Biochemist: A tyrosine on a helix near the C-terminus marks this site, with glutamates on one side of it and a leucine on the other. The target is 2-hydroxy-3-keto-5-methylthiopentenyl-1-phosphate phosphatase from Microcystis aeruginosa.

Its sequence is: MSKIVFCDFDGTITAVETFAGMLKEFAPDLSAQIMPQMYARTLTLRRGVRQLLESIPSQKYADILAYAESKPIRPGLAEFLAFLQEQSIPFIIISGGIQGMIETVLKREGLLDKVTAIYGVNLHTQGEYLQVHSDWENETELVAKALIMAKYSGVETIAIGDSVTDITMARRADLVFARDRLIDYLQAENQPYIPWDNFFEIREYLLLRD

The starting minibinder, 72 residues long, is: MEYTVYKDEKRGRLRIEAGDLVVIVFIVKFPNGDRADFAVRPADKPDAWTKLQKHRVKTIDDAIEAILEALQ

Co-folded model of the target and the binder:
């Protein structure tokens, strides 16, 4: 059976939460005001994240990329990508975070050309403030992971994630590798998962399964 | 048979060394119980793993018992 891997970026590939940390660094006052509303679900991620990003001066974009470039990744990603390539399994990054941040980290690691596709939020810097663009926006999310996953039918779907923003991806996947807060939500929703710590472990499971 | 178990319950992962065999075990979490997915290799052949075998279990200790029984 053909297979595809969908992988979150922030807190999944990066060893620490990166996108929320960036928003707090570059929009601290507005983050303090509206992040509690997003956690309480009285403000959607779509509206809240857009509001935060568009409050940031465009001239800060290079600093945002440098912030992301400073963040470590979890062990074994290069080896996992090489394994997937050998098996002809696509690796798709789906993230509510910034396309440029993802690409900067992957380029640092020499892995940008090893991923099949990256679905993230695009930022345009032409105006005084950052402008958010996303082709995958839905009513509540700037990057609707379920919408993107629906493009890939007739294959086994493997999801890798760490947080509440991965719940919709996990619900649609045939096999779920979960860590951190995502485990709590999957347990509460009675959904199956495999705990994971690093990409060597995911590689080993898939190698031995197939 | 004599055996030693190395547990990492946070990751749902076990390694069992039993005689001249090594077993690696992944615990798949389900709402109504767990499943142990395991492979076996000779201790002296690190690349000679079997494919994963799947056993439904209630606990990690039940997984160990089921796997040791299957090695017999």
């Amino acid at each position: 059976m053909s297979k595809i891997v969908f992988c979150d970026f922030d807190g999944t590939i990066t060893a620490v939460e990166t996108f929320a940390g960036m928003l707090k660094e570059f929009a601290p006052d507005l983050s303090a005001q509206i992040m509690p509303q997003m956690y309480a679900r009285t403000l959607t991620l779509r509206r809240g994240v857009r509001q935060l990003l568009e409050s940031i001066p465009s001239q800060k974009y290079a600093d945002i990329l440098a912030y992301a470039e400073s963040k470590p990744i979890r062990p074994g990603l290069a080896e996992f990508l090489a394994f997937l390539q050998e098996q002809s399994i696509p690796f798709i990054i789906i993230s509510g975070g910034i396309q440029g941040m993802i690409e900067t980290v992957l380029k640092r690691e020499g892995l940008l050309d090893k991923v099949t596709a990256i679905y993230g939020v695009n930022l345009h810097t032409q105006g005084e403030y950052l402008q958010v663009h996303s082709d995958w926006e839905n009513e509540t999310e700037l990057v609707a992971k379920a919408l993107i996953m629906a493009k890939y039918s007739g294959v086994e779907t493997i999801a890798i994630g760490d947080s509440v923003t991965d719940i919709t991806m996990a619900r649609r996947a045939d096999l779920v590798f979960a860590r951190d807060r995502l485990i709590d939500y999957l347990q509460a929703e009675n959904q199956p998962y495999i705990p994971w710590d690093n990409f060597f472990e995911i590689r080993e499971y898939l190698l031995l399964r197939d | 048979m004599e055996y030693t178990v190395y547990k990492d319950e946070k990751r749902g992962r076990l390694r069992i060394e039993a005689g001249d065999l090594v077993v690696i075990v992944f615990i798949v979490k389900f709402p109504n119980g767990d499943r142990a997915d395991f492979a076996v290799r000779p201790a002296d052949k690190p690349d000679a793993w079997t494919k994963l075998q799947k056993h439904r279990v209630k606990t990690i200790d039940d997984a160990i018992e089921a796997i040791l029984e299957a090695l017999q």

How do they meet?

Structural biologist: Every structure and binding effect here comes from computational prediction, not measurement. The binder's third strand lies against target residues Tyr193 to Pro195, while its sheet and loops cover the target helix bearing Glu201, Glu204, Leu208 and your tyrosine, Tyr205. Any residue numbered above 72 is the target's, and the lower numbers I mention are the binder's.

Biochemist: The first round puts valine in place of Leu52. What happens?

Structural biologist: Predicted binding is far weaker. Leu52, in a binder loop, rests against the target's Tyr205, Leu208 and Arg209 and shares a backbone hydrogen bond with Leu208. With valine, no reliable binding arrangement emerges. A shorter side chain that branches near the backbone may fail to fill that space. Leucine stays.

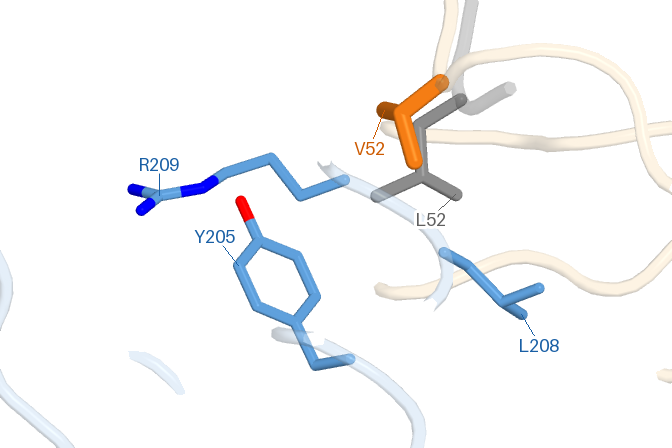
Valine in place of Leu52, near Tyr205, Leu208 and Arg209, with the old side chain gray, the new one orange and target residues blue. Throughout, dashed lines are the polar contacts of just the one model drawn; the discussion ignores those that don't recur across predictions.

Biochemist: And glutamine in place of Arg35?

Structural biologist: That is predicted to be neutral, and it isn't kept. Arg35, on the fourth strand, only grazes Tyr205, and glutamine makes no lasting contact. Elsewhere, binder Arg11 gains contacts with Pro195 and the Trp196 backbone, but also approaches the like-charged Arg179.

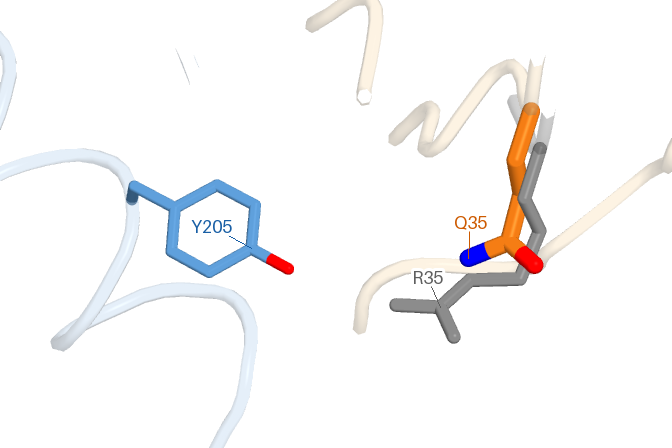
Glutamine in place of Arg35, with target Tyr205.

Biochemist: What about glutamate in place of Ile24, arginine in place of Phe30 and isoleucine in place of Leu52?

Structural biologist: Together they rank far worse than the start and are dropped. Originally Ile24 touches Glu204 and Phe30 touches Pro192; now the binder's placement is uncertain. Repulsion from Glu204 and the loss of Leu52 are both plausible causes, but this round can't separate the three changes.

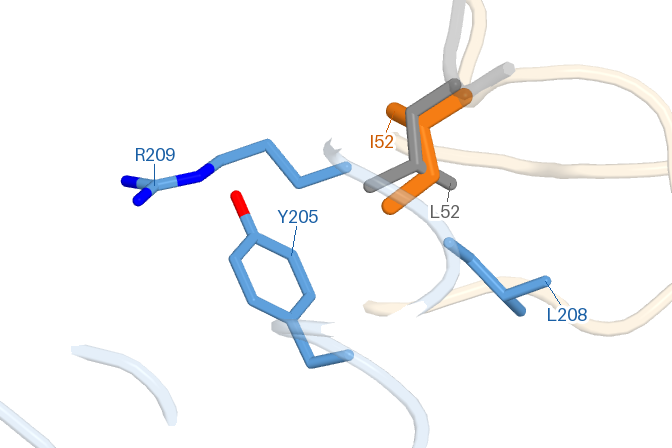
Isoleucine in place of Leu52, with target Tyr205, Leu208 and Arg209.

Biochemist: How does phenylalanine in place of Lys29 fare?

Structural biologist: It ranks about the same, so lysine remains. Both residues lie against Tyr193 and Pro195 and form a backbone hydrogen bond with Tyr193. That bond needs no particular side chain, which may explain the tolerance on this part of the third strand. Binder Arg13 loses its salt bridge to Glu201 without evident net cost.

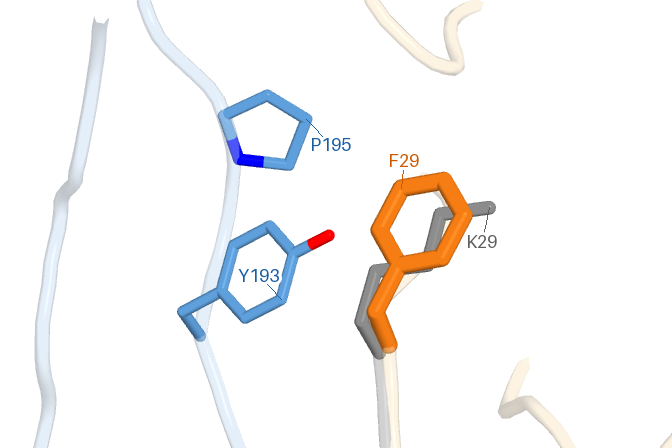
Phenylalanine in place of Lys29, with target Tyr193 and Pro195.

Biochemist: Next come tyrosine in place of Phe26, isoleucine in place of Phe30 and aspartate in place of Leu52.

Structural biologist: The modelled interaction gets much weaker, and none is retained. Phe26 normally reaches from the third strand to Glu204, Tyr205 and Leu208, but this variant has no trustworthy docked position. Putting a charge into Leu52's largely nonpolar contact could be costly, though the other mutations may contribute.

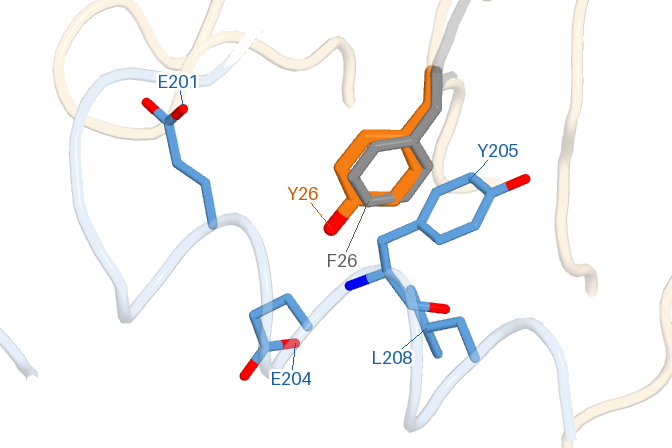
Tyrosine in place of Phe26, with target Glu201, Glu204, Tyr205 and Leu208.

Biochemist: What does methionine in place of Phe30 do?

Structural biologist: It is predicted to be beneficial, giving a new best design so far. Phenylalanine in this loop sits against Pro192, whereas methionine only brushes it. A flexible side chain might let the loop settle more comfortably, but the contacts don't explain the gain.

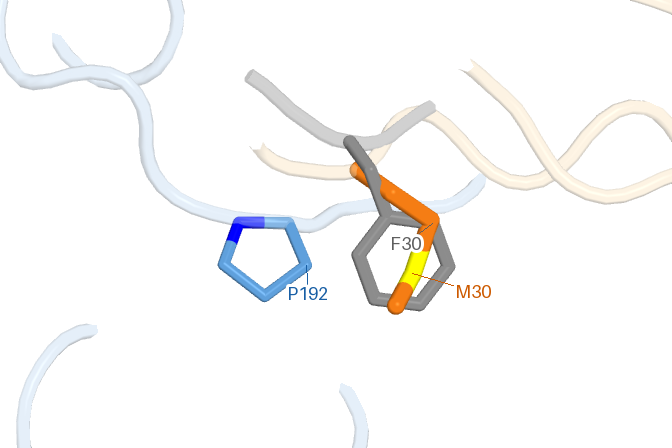
Methionine in place of Phe30, with target Pro192.

Biochemist: On that background, what of alanine in place of Val5, lysine in place of Ile24 and glutamate in place of Asp62?

Structural biologist: The combination is superior by the score, and all three carry forward. On the third strand, Ile24 is only skimming Glu204 and Leu208 by this point. Lysine lies along Glu204 and forms a salt bridge with it, while Arg13 gives up its own bridge to that glutamate. Positions 5, on the first strand, and 62, on the helix, make no steady target contact before or after. Lysine is thus the likeliest contributor, though it isn't isolated here.

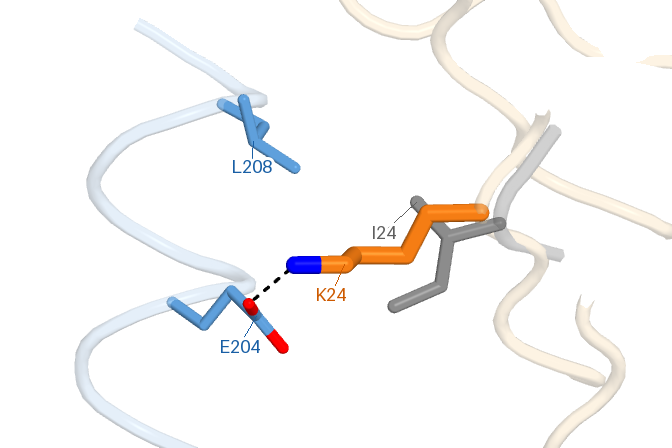
Lysine in place of Ile24, with target Glu204 and Leu208.

Biochemist: Then lysine in place of Arg13, threonine in place of Met30 and glutamate in place of Arg35?

Structural biologist: Predicted binding is essentially unchanged, so they aren't adopted. Arg13, on the second strand, hydrogen-bonds to the Pro195 backbone and pairs with Glu201; lysine pairs with both Asp197 and Glu201. Thr30 rests on Pro192, Glu35 has no persistent partner, and Lys24 picks up Leu208. The gains and losses may cancel.

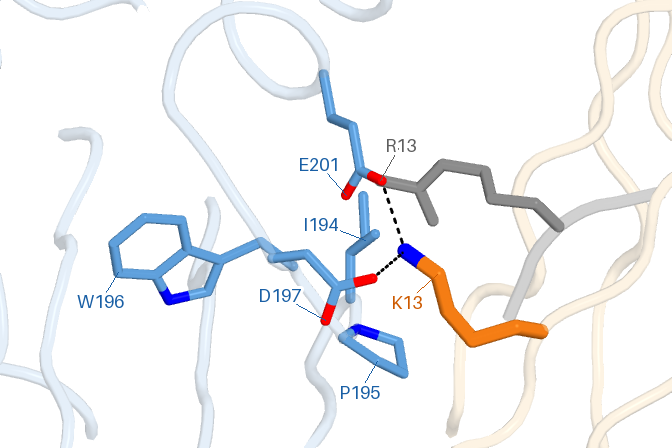
Lysine in place of Arg13, with target Ile194 through Asp197 and Glu201.

Biochemist: And lysine in place of Arg13 alone?

Structural biologist: It ranks level with the best design so far, and arginine stays. Lysine again trades the backbone hydrogen bond for a salt bridge to Asp197, keeping Glu201 and touching Pro195. Binder Pro31 swaps packing against Asn190 for a backbone hydrogen bond to it. Either positive residue seems to suit this acidic patch.

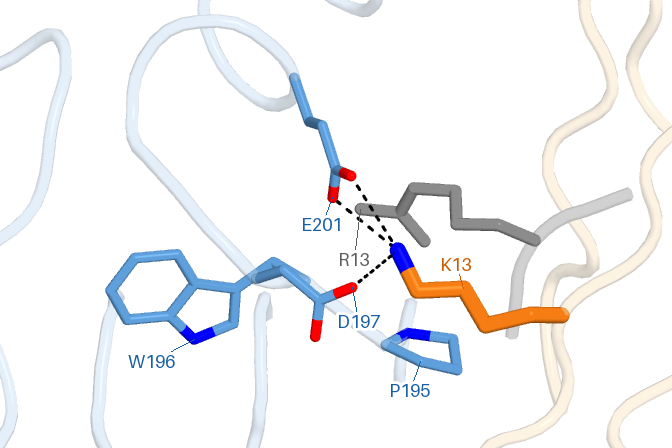
Lysine in place of Arg13, with the old binder overlaid on the new pose beside target Pro195, Trp196, Asp197 and Glu201.

Biochemist: What about phenylalanine in place of both Val28 and Lys29, with leucine in place of Lys51?

Structural biologist: That set is far inferior by the score and is discarded. Val28 normally nestles against Ile194, and Lys51 reaches from a loop to hydrogen-bond with the Asp210 backbone. The mutant can't be positioned with confidence. Since Phe29 alone is tolerated in the starting design, crowding at 28 or losing Lys51 seems more suspect.

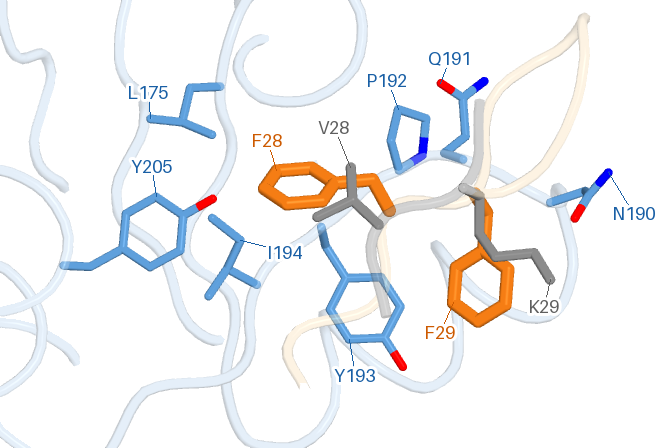
Phenylalanine in place of Val28 and Lys29, with the old binder overlaid on the new pose near target Leu175, Asn190 through Ile194, and Tyr205.

Biochemist: What happens with isoleucine back in place of Lys24?

Structural biologist: It probably ranks worse, so lysine is retained. Isoleucine contacts Glu204 and Leu208 but can't form a salt bridge. The Arg13 bridge to Glu201 and the Lys51 hydrogen bond also disappear, although binder Lys10 and Arg11 gain polar contacts. This tentatively supports a role for the charge at 24.

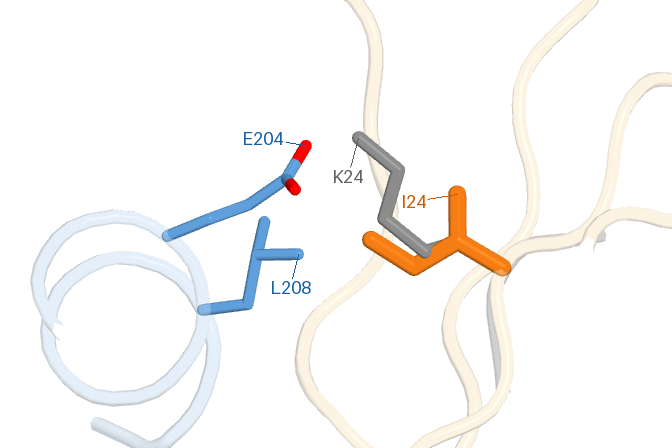
Isoleucine in place of Lys24, with target Glu204 and Leu208.

Biochemist: And glutamine in place of Lys24?

Structural biologist: Predicted binding is weaker, and lysine again stays. Glutamine is polar but uncharged, and it hardly reaches Glu204. Arg13 switches from Glu201 to Glu204, and Met30 settles onto Pro192. Polarity alone apparently can't replace the charge pair.

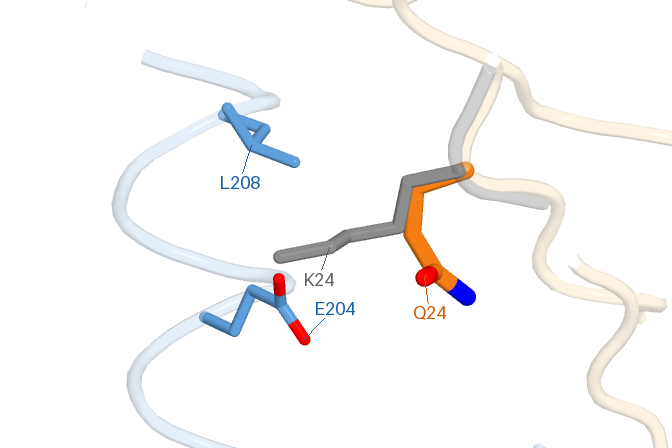
Glutamine in place of Lys24, with target Glu204 and Leu208.

Biochemist: How about methionine in place of Thr50?

Structural biologist: It is predicted to be deleterious and is left out. Either residue makes only glancing contact with Leu208. However, neighbouring Lys51 loses its hold on Asp210, and Pro31 comes away from Asn190, so the effect may be indirect, through the shape of the loop.

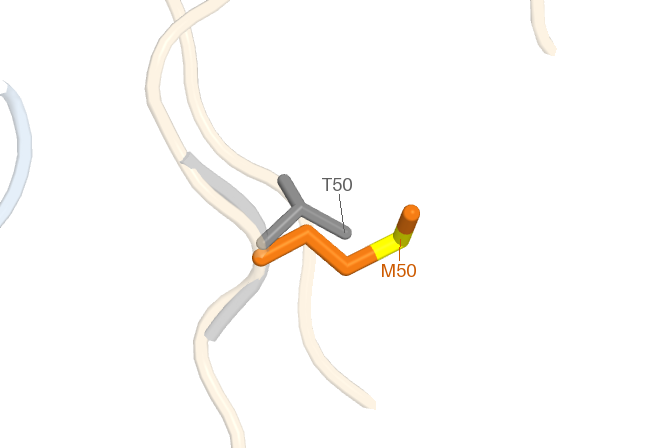
Methionine in place of Thr50, with no target residue near enough to show.

Biochemist: What does serine in place of Arg13 give?

Structural biologist: The modelled interaction gets weaker, so arginine remains. Serine loses both the Glu201 salt bridge and the hydrogen bond to Pro195, and binder Asp8 now sits near Glu201, acid facing acid. Given that lysine is tolerated, this position seems to need length and positive charge.

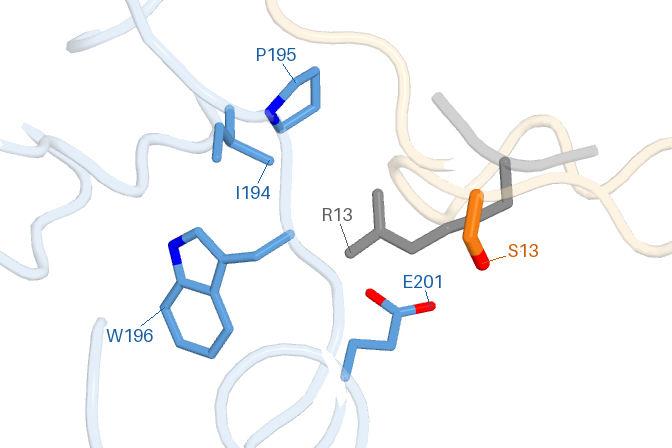
Serine in place of Arg13, with target Ile194, Pro195, Trp196 and Glu201.

Biochemist: And tyrosine in place of Ala39?

Structural biologist: It ranks far worse and is rejected. Alanine's methyl group, on the fourth strand, fits against Leu208. With tyrosine there is no dependable model of the complex, probably because the ring has no room between the binder's sheet and the target's helix.

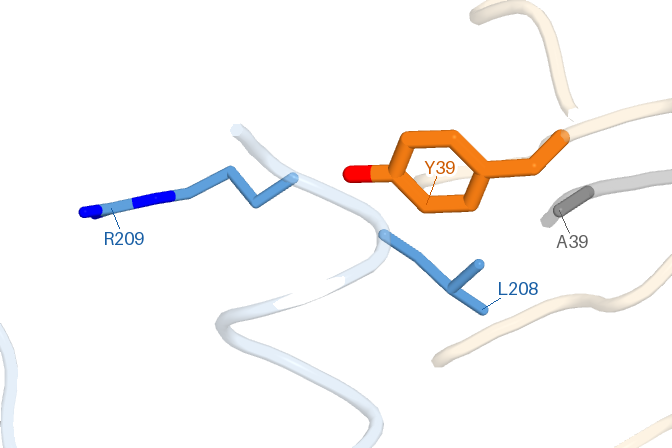
Tyrosine in place of Ala39, with target Leu208 and Arg209.

Biochemist: What about arginine in place of Ile27?

Structural biologist: That is inferior by the score, so isoleucine stays. Both residues make only marginal contact with Ile194 and Pro195 from the third strand, but Ala39 loses its contact with Leu208. The sheet may shift, though the local contacts offer no explanation.

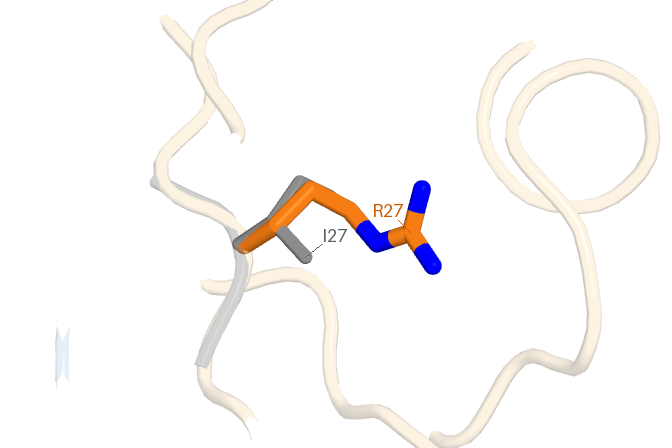
Arginine in place of Ile27, with no target residue close enough to draw.

Biochemist: And arginine in place of Lys24?

Structural biologist: The mutation is predicted to be neutral and isn't carried forward. Arginine reproduces lysine's packing and salt bridge with Glu204. Taken with isoleucine and glutamine, that suggests positive charge is what counts here.

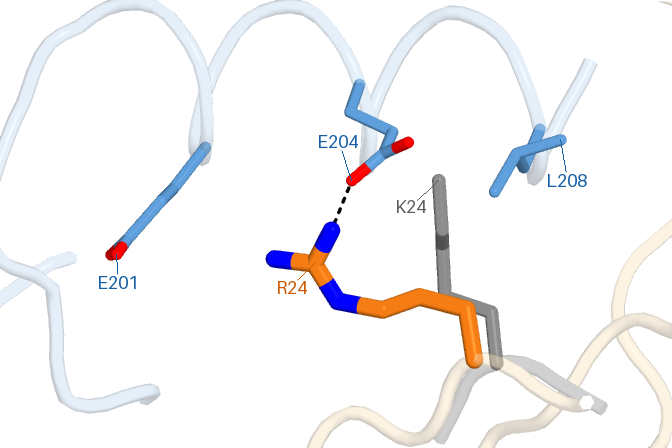
Arginine in place of Lys24, with target Glu201, Glu204 and Leu208.

Biochemist: How does tryptophan in place of Phe38 fare?

Structural biologist: Predicted binding is stronger, and the mutation is kept. Neither residue at this fourth-strand position has a steady contact with the target, so contacts can't account for it. The larger ring might brace the binder's own fold, but that is conjecture.

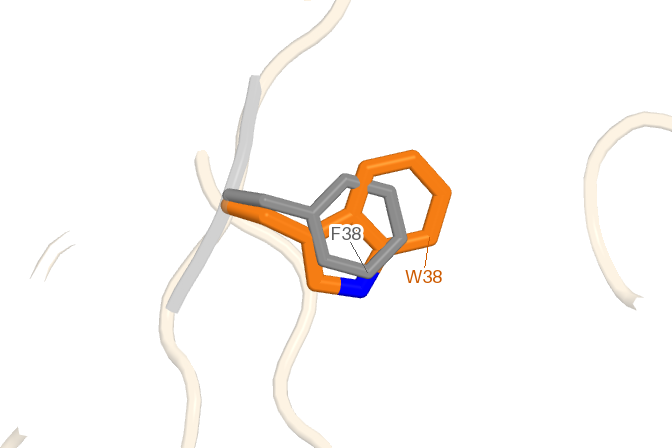
Tryptophan in place of Phe38, with no target residue within drawing range.

Biochemist: Which design is best overall?

Structural biologist: That one. It has alanine in place of Val5, lysine in place of Ile24, methionine in place of Phe30, tryptophan in place of Phe38 and glutamate in place of Asp62. It ranks far better than the start, and its interface is confidently predicted.

Its sequence is: MEYTAYKDEKRGRLRIEAGDLVVKVFIVKMPNGDRADWAVRPADKPDAWTKLQKHRVKTIDEAIEAILEALQ

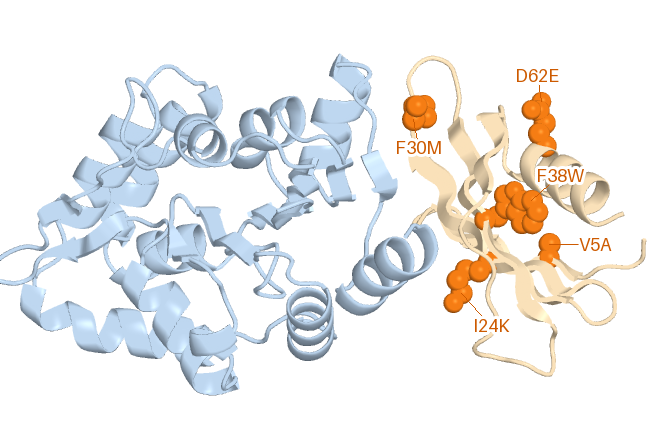
The final complex, with the target pale blue, the binder pale orange and side chains that differ from the start as orange spheres.

Biochemist: So what does this target want from a binder?

Structural biologist: The predictions favor a close nonpolar fit around the target's Tyr205 and Leu208, with leucine at binder position 52 and probably a small residue at 39. Phe26, Trp49 and a hydrogen bond from Asp37 to Tyr205 complete that patch, though none is tested alone. They also favor long, positive side chains at 13 and 24, facing Glu201 and Glu204, where lysine and arginine serve about equally.

Along the target's strand, the model keeps Val28 against Ile194 and a backbone hydrogen bond to Tyr193 from position 29, which accepts lysine or phenylalanine. Methionine at 30 and tryptophan at 38 are favored for less clear reasons. The predictions argue against replacing Leu52, even with valine, adding a bulky ring at 39, removing the charge at 13 or 24, or putting arginine at 27 or methionine at 50.